Engineer: A tryptophan on one of the target's loops touches both helices of our 63-residue minibinder. The target is a PRELI/MSF1 domain-containing protein from Endocarpon pusillum.

Target: MKVFASDCTFDYSWEEVSTANWRKYCPWNDKSPHVMAVDTLSRRIEPDTGILRTERLITCQQNAPQWVVSLLGGGTTSHVYEVSYVDPASKKVTMCSTNLTWSNVLSVRETVTYQPSKTDPLRKTDFSQDAKITALCGGWQKVKAKIEEASVERFRENAKRGREGFEAVLEMSRRVFGEQRELELRQQQQMVA

Starting binder: KKKKKNSSFFSLLLSQSFMFLMMMLRLLARIAFKNGGDEDVVEKIADILIELYNKYMDEIEKQ

A model of the two together, with the target as the first chain:
């Protein structure tokens, strides 16, 4: 098993980060065209804590080179299971995910968290993500180690790129935030009226 | 070409990188099963698949 872990702080409020993150569940998200479906399996509030727990099944379609598809002999649909926890007291959001498809070959358990910054809770958001990666190669320890390390190295690079891209989305959202906020207020007034 | 990052803003599991990695490892598993578990053969195939995976992802990241 190999572990990837990364922490950062965004110079954006929890509300800004939360709004931008919610987009992964929106229909027609052009940032995630390979995500075909997001299904809510359950949602409940834990009675003692008030924590909102939501289970989701996410269906993805991988577009791959034809030679890969031909050798696999079939479809490239995969399923990811996600459990999210929203703690209303701390505003901490935790998302725990694992792959269901081919979990007997590669197991990835990912945890993503965000919450208002401890040092500047009105203006900054603390973000962390980690992944535990286990290749299941039936006793071939050299192959297992190679796969796990290659996965961690690529995830490290992609996490950096993903955070940079997300920060660009946050910057763009901030620039147009007044217009978007005005539209949201009109929609809310429409619901009340 | 598209210069946007993969689409997993808060999740590596939803990234294009993970999706392609999963397909490459599924391919390795099929090849290993067909070769009866010869470790030397499987190791050489794994090296090739890791190289192809990294090359493909490097192409995506140049965009």
């Amino acid at each position: 098993m190999k572990v990837f872990a990364s922490d950062c702080t965004f110079d954006y409020s929890w509300e800004e980060v939360s709004t931008a993150n919610w987009r992964k569940y929106c229909p027609w998200n052009d940032k995630s065209p390979h995500v075909m479906a997001v299904d809510t399996l359950s949602r409940r509030i834990e009675p003692d804590t008030g924590i909102l727990r939501t289970e989701r099944l996410i269906t993805c379609q991988q577009n791959a080179p034809q030679w890969v598809v031909s050798l696999l002999g079939g479809g490239t649909t995969s399923h990811v299971y996600e459990v999210s926890y929203v703690d209303p007291a701390s505003k901490k959001v935790t998302m725990c995910s694992t792959n269901l498809t081919w979990s007997n070959v590669l197991s990835v358990r990912e945890t993503v968290t965000y919450q208002p910054s401890k040092t500047d809770p009105l203006r900054k958001t603390d973000f962390s993500q980690d992944a535990k990666i286990t290749a299941l190669c039936g006793g071939w320890q050299k192959v297992k180690a190679k796969i796990e390390e290659a996965s961690v190295e690529r995830f490290r690079e992609n996490a950096k790129r993903g955070r940079e891209g997300f920060e660009a989305v946050l910057e763009m959202s901030r620039r147009v935030f007044g217009e978007q906020r005005e539209l949201e207020l009109r929609q809310q007034q429409q619901m009340v009226a | 070409k598209k210069k946007k990052k993969n689409s997993s803003f808060f999740s590596l599991l939803l990234s294009q990188s993970f999706m392609f990695l999963m397909m490459m490892l599924r391919l390795l598993a099929r090849i290993a099963f067909k070769n009866g578990g010869d470790e030397d053969v499987v190791e050489k195939i794994a090296d090739i698949l890791i190289e192809l995976y990294n090359k493909y992802m490097d192409e995506i990241e140049k965009q």

Analyst: That is target W140. Every structure and binding outcome here is computed, not measured. We compare each candidate with the incumbent, the best design so far. Substituted residues are the binder's, and the partners they touch are the target's.

Engineer: Take S8P+F10S+E61D. S8 has no steady partner, F10 lies against F127 and F166, and E61 pairs with R154 and R161. Can this candidate out-bind the start?

Analyst: No, it is predicted to tie. P8 meets K31, S10's backbone hydrogen-bonds to Q129, and D61 keeps the salt bridges. The new contacts may offset the lost aromatic packing.

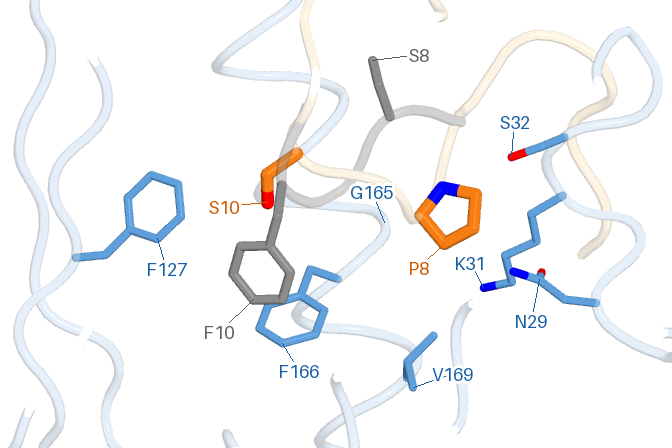
F10S and S8P near target K31, F127 and F166, with old side chains gray, new ones orange and target residues blue. In every panel, a dashed line is a polar contact in that particular model; the text counts only contacts that most of the models share.

Engineer: Say whether L14W+R26Q+L27M+Y53F raises binding. L14 touches I58 and V80, R26 touches L72 and W102, L27 touches L71 and L72, and Y53 touches R154.

Analyst: It doesn't; predicted binding is flat. W14 reaches K24 and Y25 but leaves V80, and M27 adds W67, while Q26 and F53 keep the old partners. The extra reach brings no net benefit.

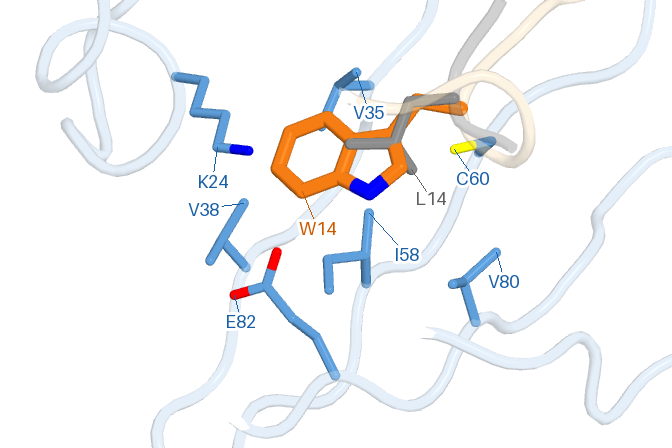
L14W near target K24, V35, I58 and V80.

Engineer: I'm considering S8P+L13D+R26Q+A29F. L13 lies on strand residues including V80 and V108, R26 on L72 and W102, and S8 and A29 are free. Better or worse?

Analyst: Better; predicted binding improves, making this the incumbent. The pose shifts: D13 leaves the strands, P8 grazes S32, Q26 hydrogen-bonds to N104, and F29 settles against V105, L136, C137 and W140. Covering that hydrophobic patch plausibly helps, though no substitution is isolated.

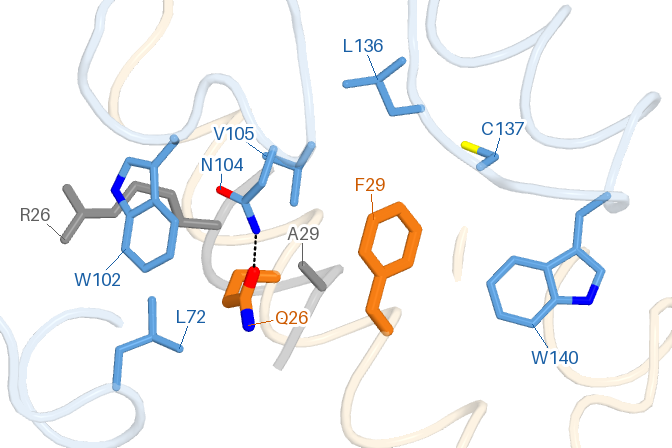
R26Q and A29F near target W102, N104, V105 and W140.

Engineer: F9 now touches F127, and L12 touches K24, V35 and I58. Before I order F9A+L12F, does it hurt?

Analyst: No, it is predicted to help, and we keep it. A9 has no steady partner and F12 only brushes K24. Binder Q16 gains a hydrogen bond to Q61's backbone, but the contacts don't really explain the improvement.

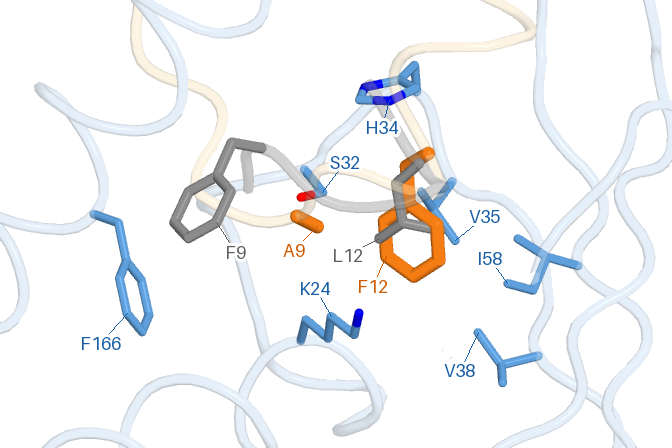
L12F and F9A near target K24, V35 and I58.

Engineer: Quick check on L14N+S15M+A46L+E61D. L14 rests on V80, S97 and T98, S15 bonds to Q62, A46 touches V143, and E61 pairs with R154 and R161. Gain, loss or wash?

Analyst: A predicted gain, and the new incumbent. M15 takes over the strand patch, N14 hydrogen-bonds to E110, L46 extends to K146 and I147, and D61 keeps its salt bridges. Hydrophobic and polar groups each seem to find suitable partners.

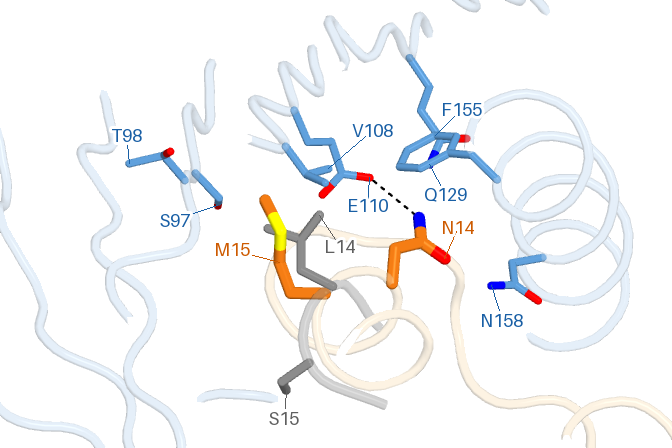
L14N and S15M near target S97, V108, E110 and F155.

Engineer: Can Q26M+F29I+N54Y beat that? Q26 bonds to N104, F29 touches V105, C137, W140 and I147, and N54 bonds to R154.

Analyst: No, it falls far short in the prediction. M26 and Y54 lose those hydrogen bonds, and I29 merely grazes V105. Isoleucine probably cannot span the patch as the ring does.

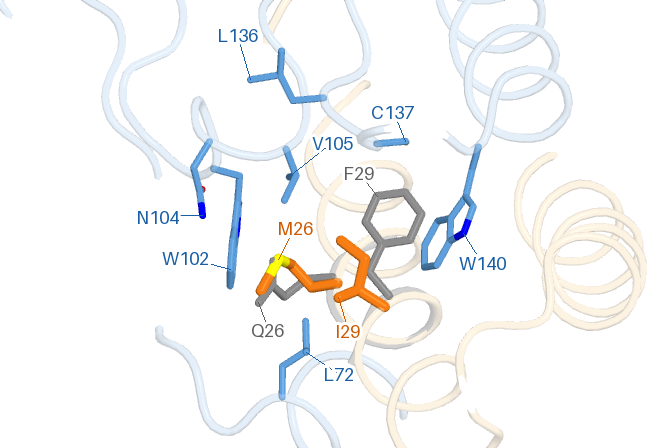
Q26M and F29I near target N104, V105 and W140.

Engineer: Does Q16Y+F33A+D40G raise binding? Q16 touches H34, N63 and Q61's backbone, F33 touches W140, and D40 pairs with K142.

Analyst: It doesn't; computed binding is level. Y16 retains H34 and N63, while A33 and G40 lose contact, suggesting that those two side chains are dispensable.

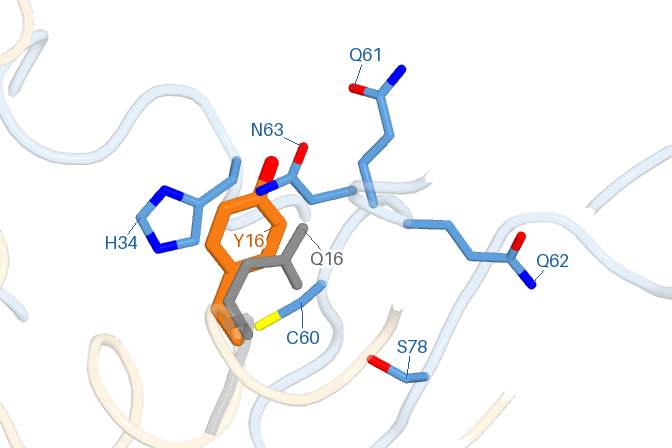
Q16Y near target H34, Q61 and N63.

Engineer: What about Q16N+L25N+F33Y, better or worse? Q16 and F33 sit as before, and L25 touches V105 and I147.

Analyst: Much worse, as modelled. N16 hardly reaches its partners, Y33 has none, and N25 keeps only I147. Binder F29 also loses V105 and W140, so a polar residue at 25 may unsettle that hydrophobic cluster.

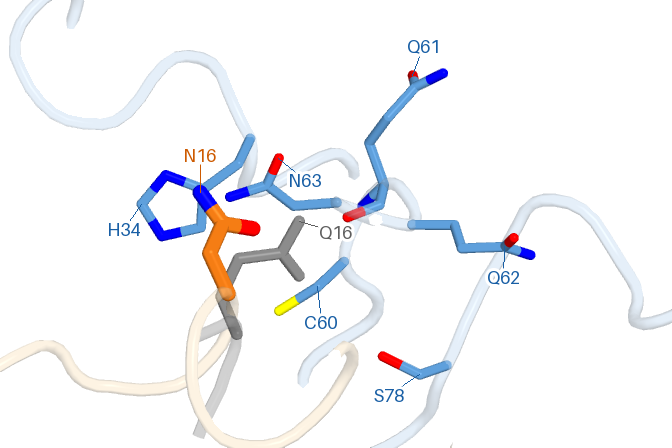
Q16N near target H34, Q61 and N63.

Engineer: Would M15Y+F20Y+D58H hurt? M15 covers V80, S97, T98 and V108, F20 covers A64, P65 and V68, and D58 pairs with R154 near E157.

Analyst: No, it is predicted to be neutral. Y15 adds hydrogen bonds to the strands, Y20 keeps the same partners, and H58 gives up both the salt bridge and the nearby like charge. These effects may cancel.

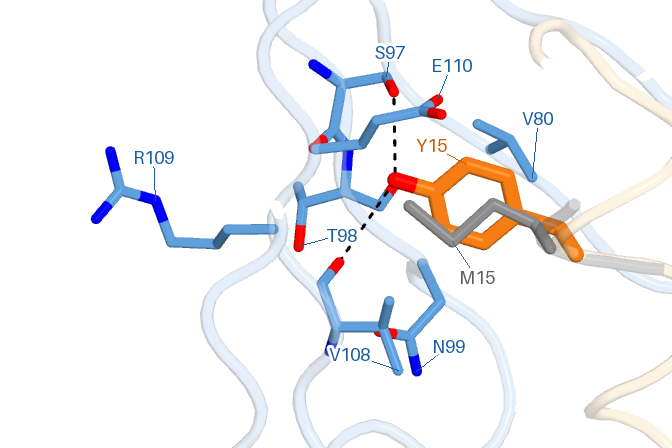
M15Y near target S97, T98 and V108.

Engineer: Gain, loss or wash for F10L+E39R+E43A? F10 touches F127 and F166, E39 bonds to the backbone of Q141 through V143, and E43 pairs with K142 and K146.

Analyst: A large predicted loss. L10 keeps only F127, R39 only W140, and A43 scarcely reaches K146. Binder F29 loses W140 too. Removing acids and adding a positive charge beside two lysines is a likely cause.

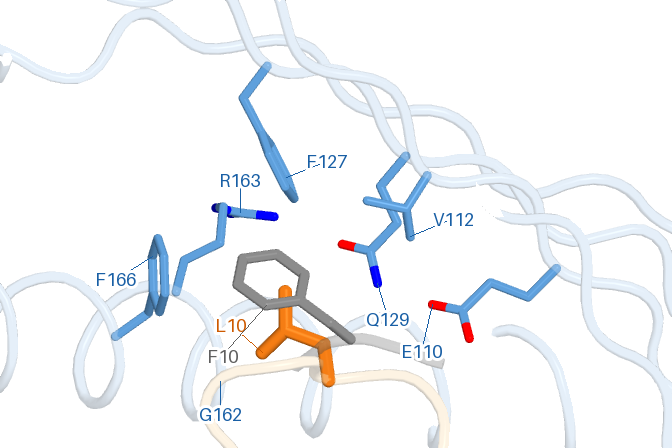
F10L near target F127 and F166.

Engineer: Can F12Y+M22L+L25Y+A32R out-bind the incumbent? F12 now touches K24, V35, I58 and V80; M22, N99, W102 and L106; L25, V105 and I147; and A32, W140.

Analyst: No, it is predicted to fall well short. Y12 and Y25 gain hydrogen bonds but lose V80 and V105 respectively, L22 loses N99, and R32 stays on W140. Binder F29 again leaves W140, perhaps crowded by its larger neighbors.

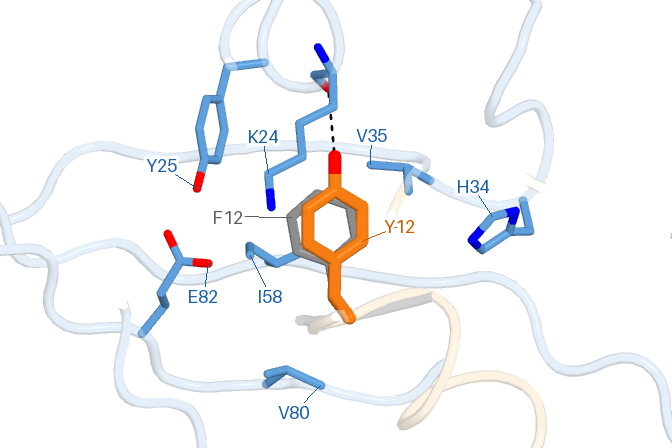
F12Y near target K24, V35 and I58.

Engineer: Say whether F10S+L25V raises binding. F10 still lies on F127 and F166, and L25 on V105 and I147.

Analyst: It doesn't; it lowers predicted binding. S10 only skims K24. V25 keeps its partners, but binder F29 loses I147 and Q26 loses N104. Since F10S also appeared in a tie, suspicion leans toward the shorter valine.

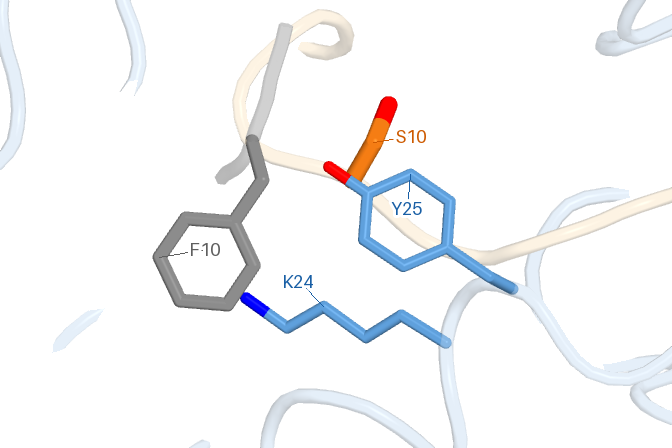
F10S near target K24 and Y25, with the old binder laid onto the new pose.

Engineer: Is S11A+S17T+L46M better or worse? S11 bonds to K24 and, through its backbone, E110; S17 bonds to N158; L46 touches V143, K146 and I147.

Analyst: Far worse; predicted binding drops sharply. A11 loses its hydrogen bonds, T17 keeps N158, and M46 loses K146. Either the missing hydroxyl or looser packing around V143, which binder E39 leaves, could be responsible.

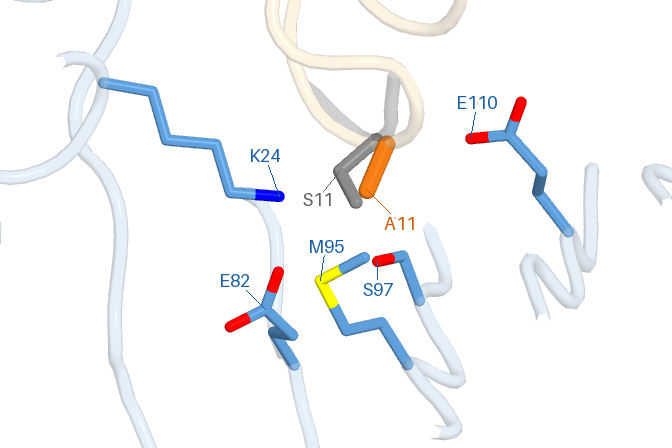
S11A near target K24, S97 and E110.

Engineer: Before I order F18A+L27I+Y56H, does it hurt? F18 touches S151, R154 and F155, L27 touches L71 and L72, and Y56 touches P65 and N63's backbone.

Analyst: No, it actually helps in the prediction, and becomes the incumbent. A18 keeps only F155, I27 adds V68, and H56 retains both partners. Binder D13 and N14 now reach N158, so losing the ring may let the helix seat better.

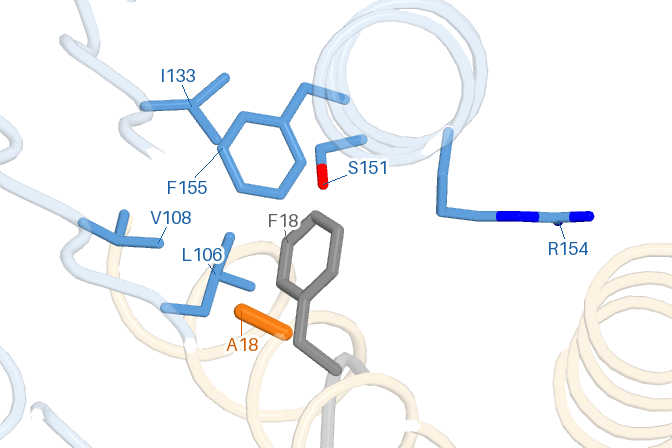
F18A near target S151, R154 and F155.

Engineer: Gain, loss or wash for N6Y+M15L+N54L+M57Q? N6 grazes K31 and G165, M15 covers the strand patch, N54 bonds to R154, and M57 leans on it.

Analyst: A heavy predicted loss. Y6 meets G165, L15 keeps the patch, and Q57 bonds to R154, but L54 loses contact. Binder D13 and N14 also leave N158. The lost polar contacts may outweigh the new one.

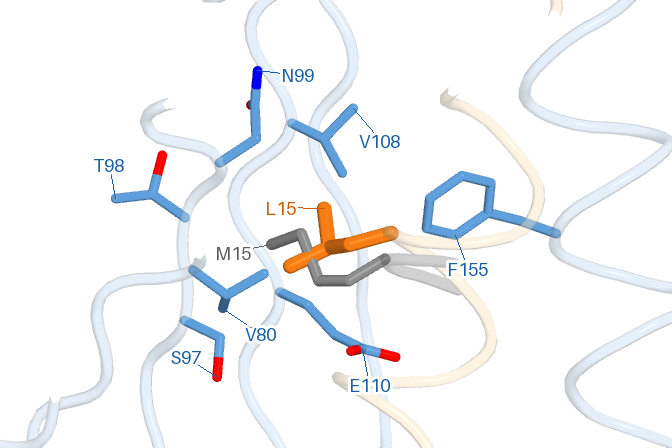
M15L near target V80, T98 and V108.

Engineer: Can M22A+G37L+V42A+L52I do better? M22 touches N99, W102, V105 and L106, G37's backbone bonds to W140, V42 touches W140 and V143, and L52 touches W67.

Analyst: No, it falls short as modelled, and the pose shifts. A22 keeps only L106, L37 loses the hydrogen bond, A42 loses V143, and I52 leaves W67. The turn beside W140 may need glycine's flexibility.

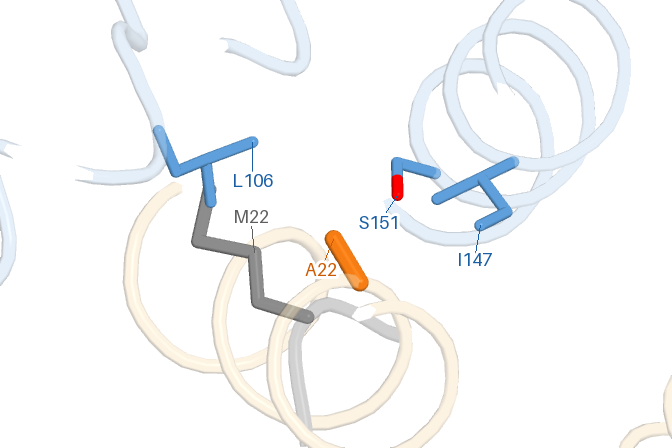
M22A near target L106, I147 and S151, with the old binder laid onto the new pose.

Engineer: Does R30E+E39K+E43L+Y53E raise binding? R30 bonds to L71's backbone, E39 to that of Q141 and K142, E43 pairs with K146, and Y53 touches R154.

Analyst: It doesn't; predicted binding falls steeply, with another pose shift. E30 loses contact, K39 keeps only W140, L43 packs without a salt bridge, and E53 moves to W67. Again, the lysine-rich stretch seems to prefer acids.

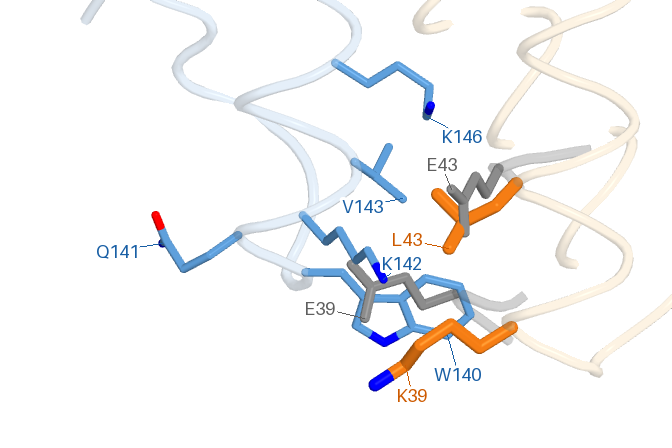
E43L and E39K near target W140, K142 and K146.

Engineer: Is A9N+F10S+M22A better or worse? A9 is free, F10 touches F127, G162 and F166, and M22 touches N99, W102, V105 and L106.

Analyst: Better; predicted binding improves, and we keep it. N9 bonds to S32, S10 to Q129, and A22 touches W102 and L106. Binder K4 gains a salt bridge with E157. These polar contacts may compensate for the lost bulk. F10S and M22A both appeared in losing candidates, so context evidently matters.

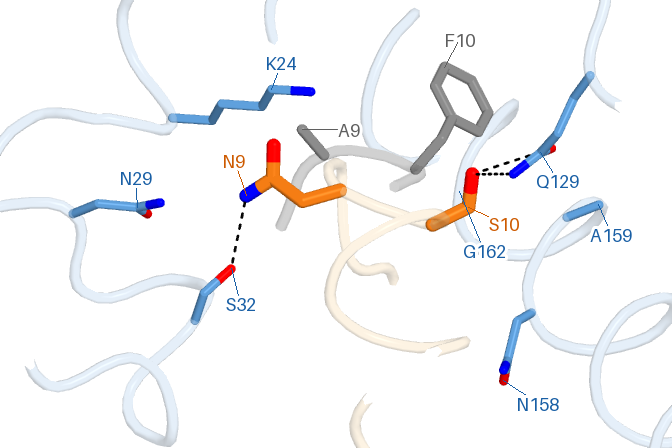
F10S and A9N near target S32 and Q129.

Engineer: Which design is best overall?

Analyst: That last candidate, predicted to bind far better than the start, with a confidently modelled interface.

Final binder: KKKKKNSPNSSFDNMQSAMFLAMMLQILFRIAFKNGGDEDVVEKILDILIELYNKHMDEIDKQ

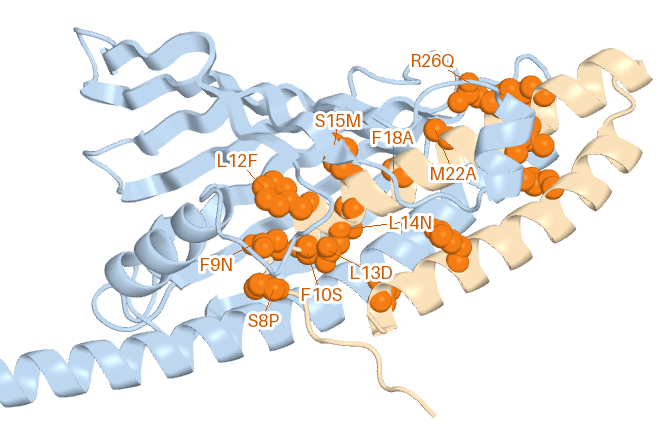
The final complex, with the target pale blue, the binder pale orange and side chains that differ from the start as orange spheres.

Engineer: So what does this target want?

Analyst: The predictions favor a hydrophobic first helix: binder M15 on the strands, I27 against V68, L71 and L72, and especially L25 and aromatic F29 around V105, I147 and W140. Small residues suffice at binder 18 and 22, and polar ones at 9, 10, 11 and 14 find hydrogen bonds to S32, Q129, E110 and N158.

Beyond that helix, they favor binder G37 at the turn, L46 against V143 and I147, acids at 39 and 43 facing the Q141 to K146 stretch, N54 bonded to R154, and an acid at 61 facing R154 and R161.

They argue against removing the acids at 39 and 43, replacing L25 or N54, or pulling F29 away from W140. Because every candidate combines substitutions, each single-position preference remains an inference.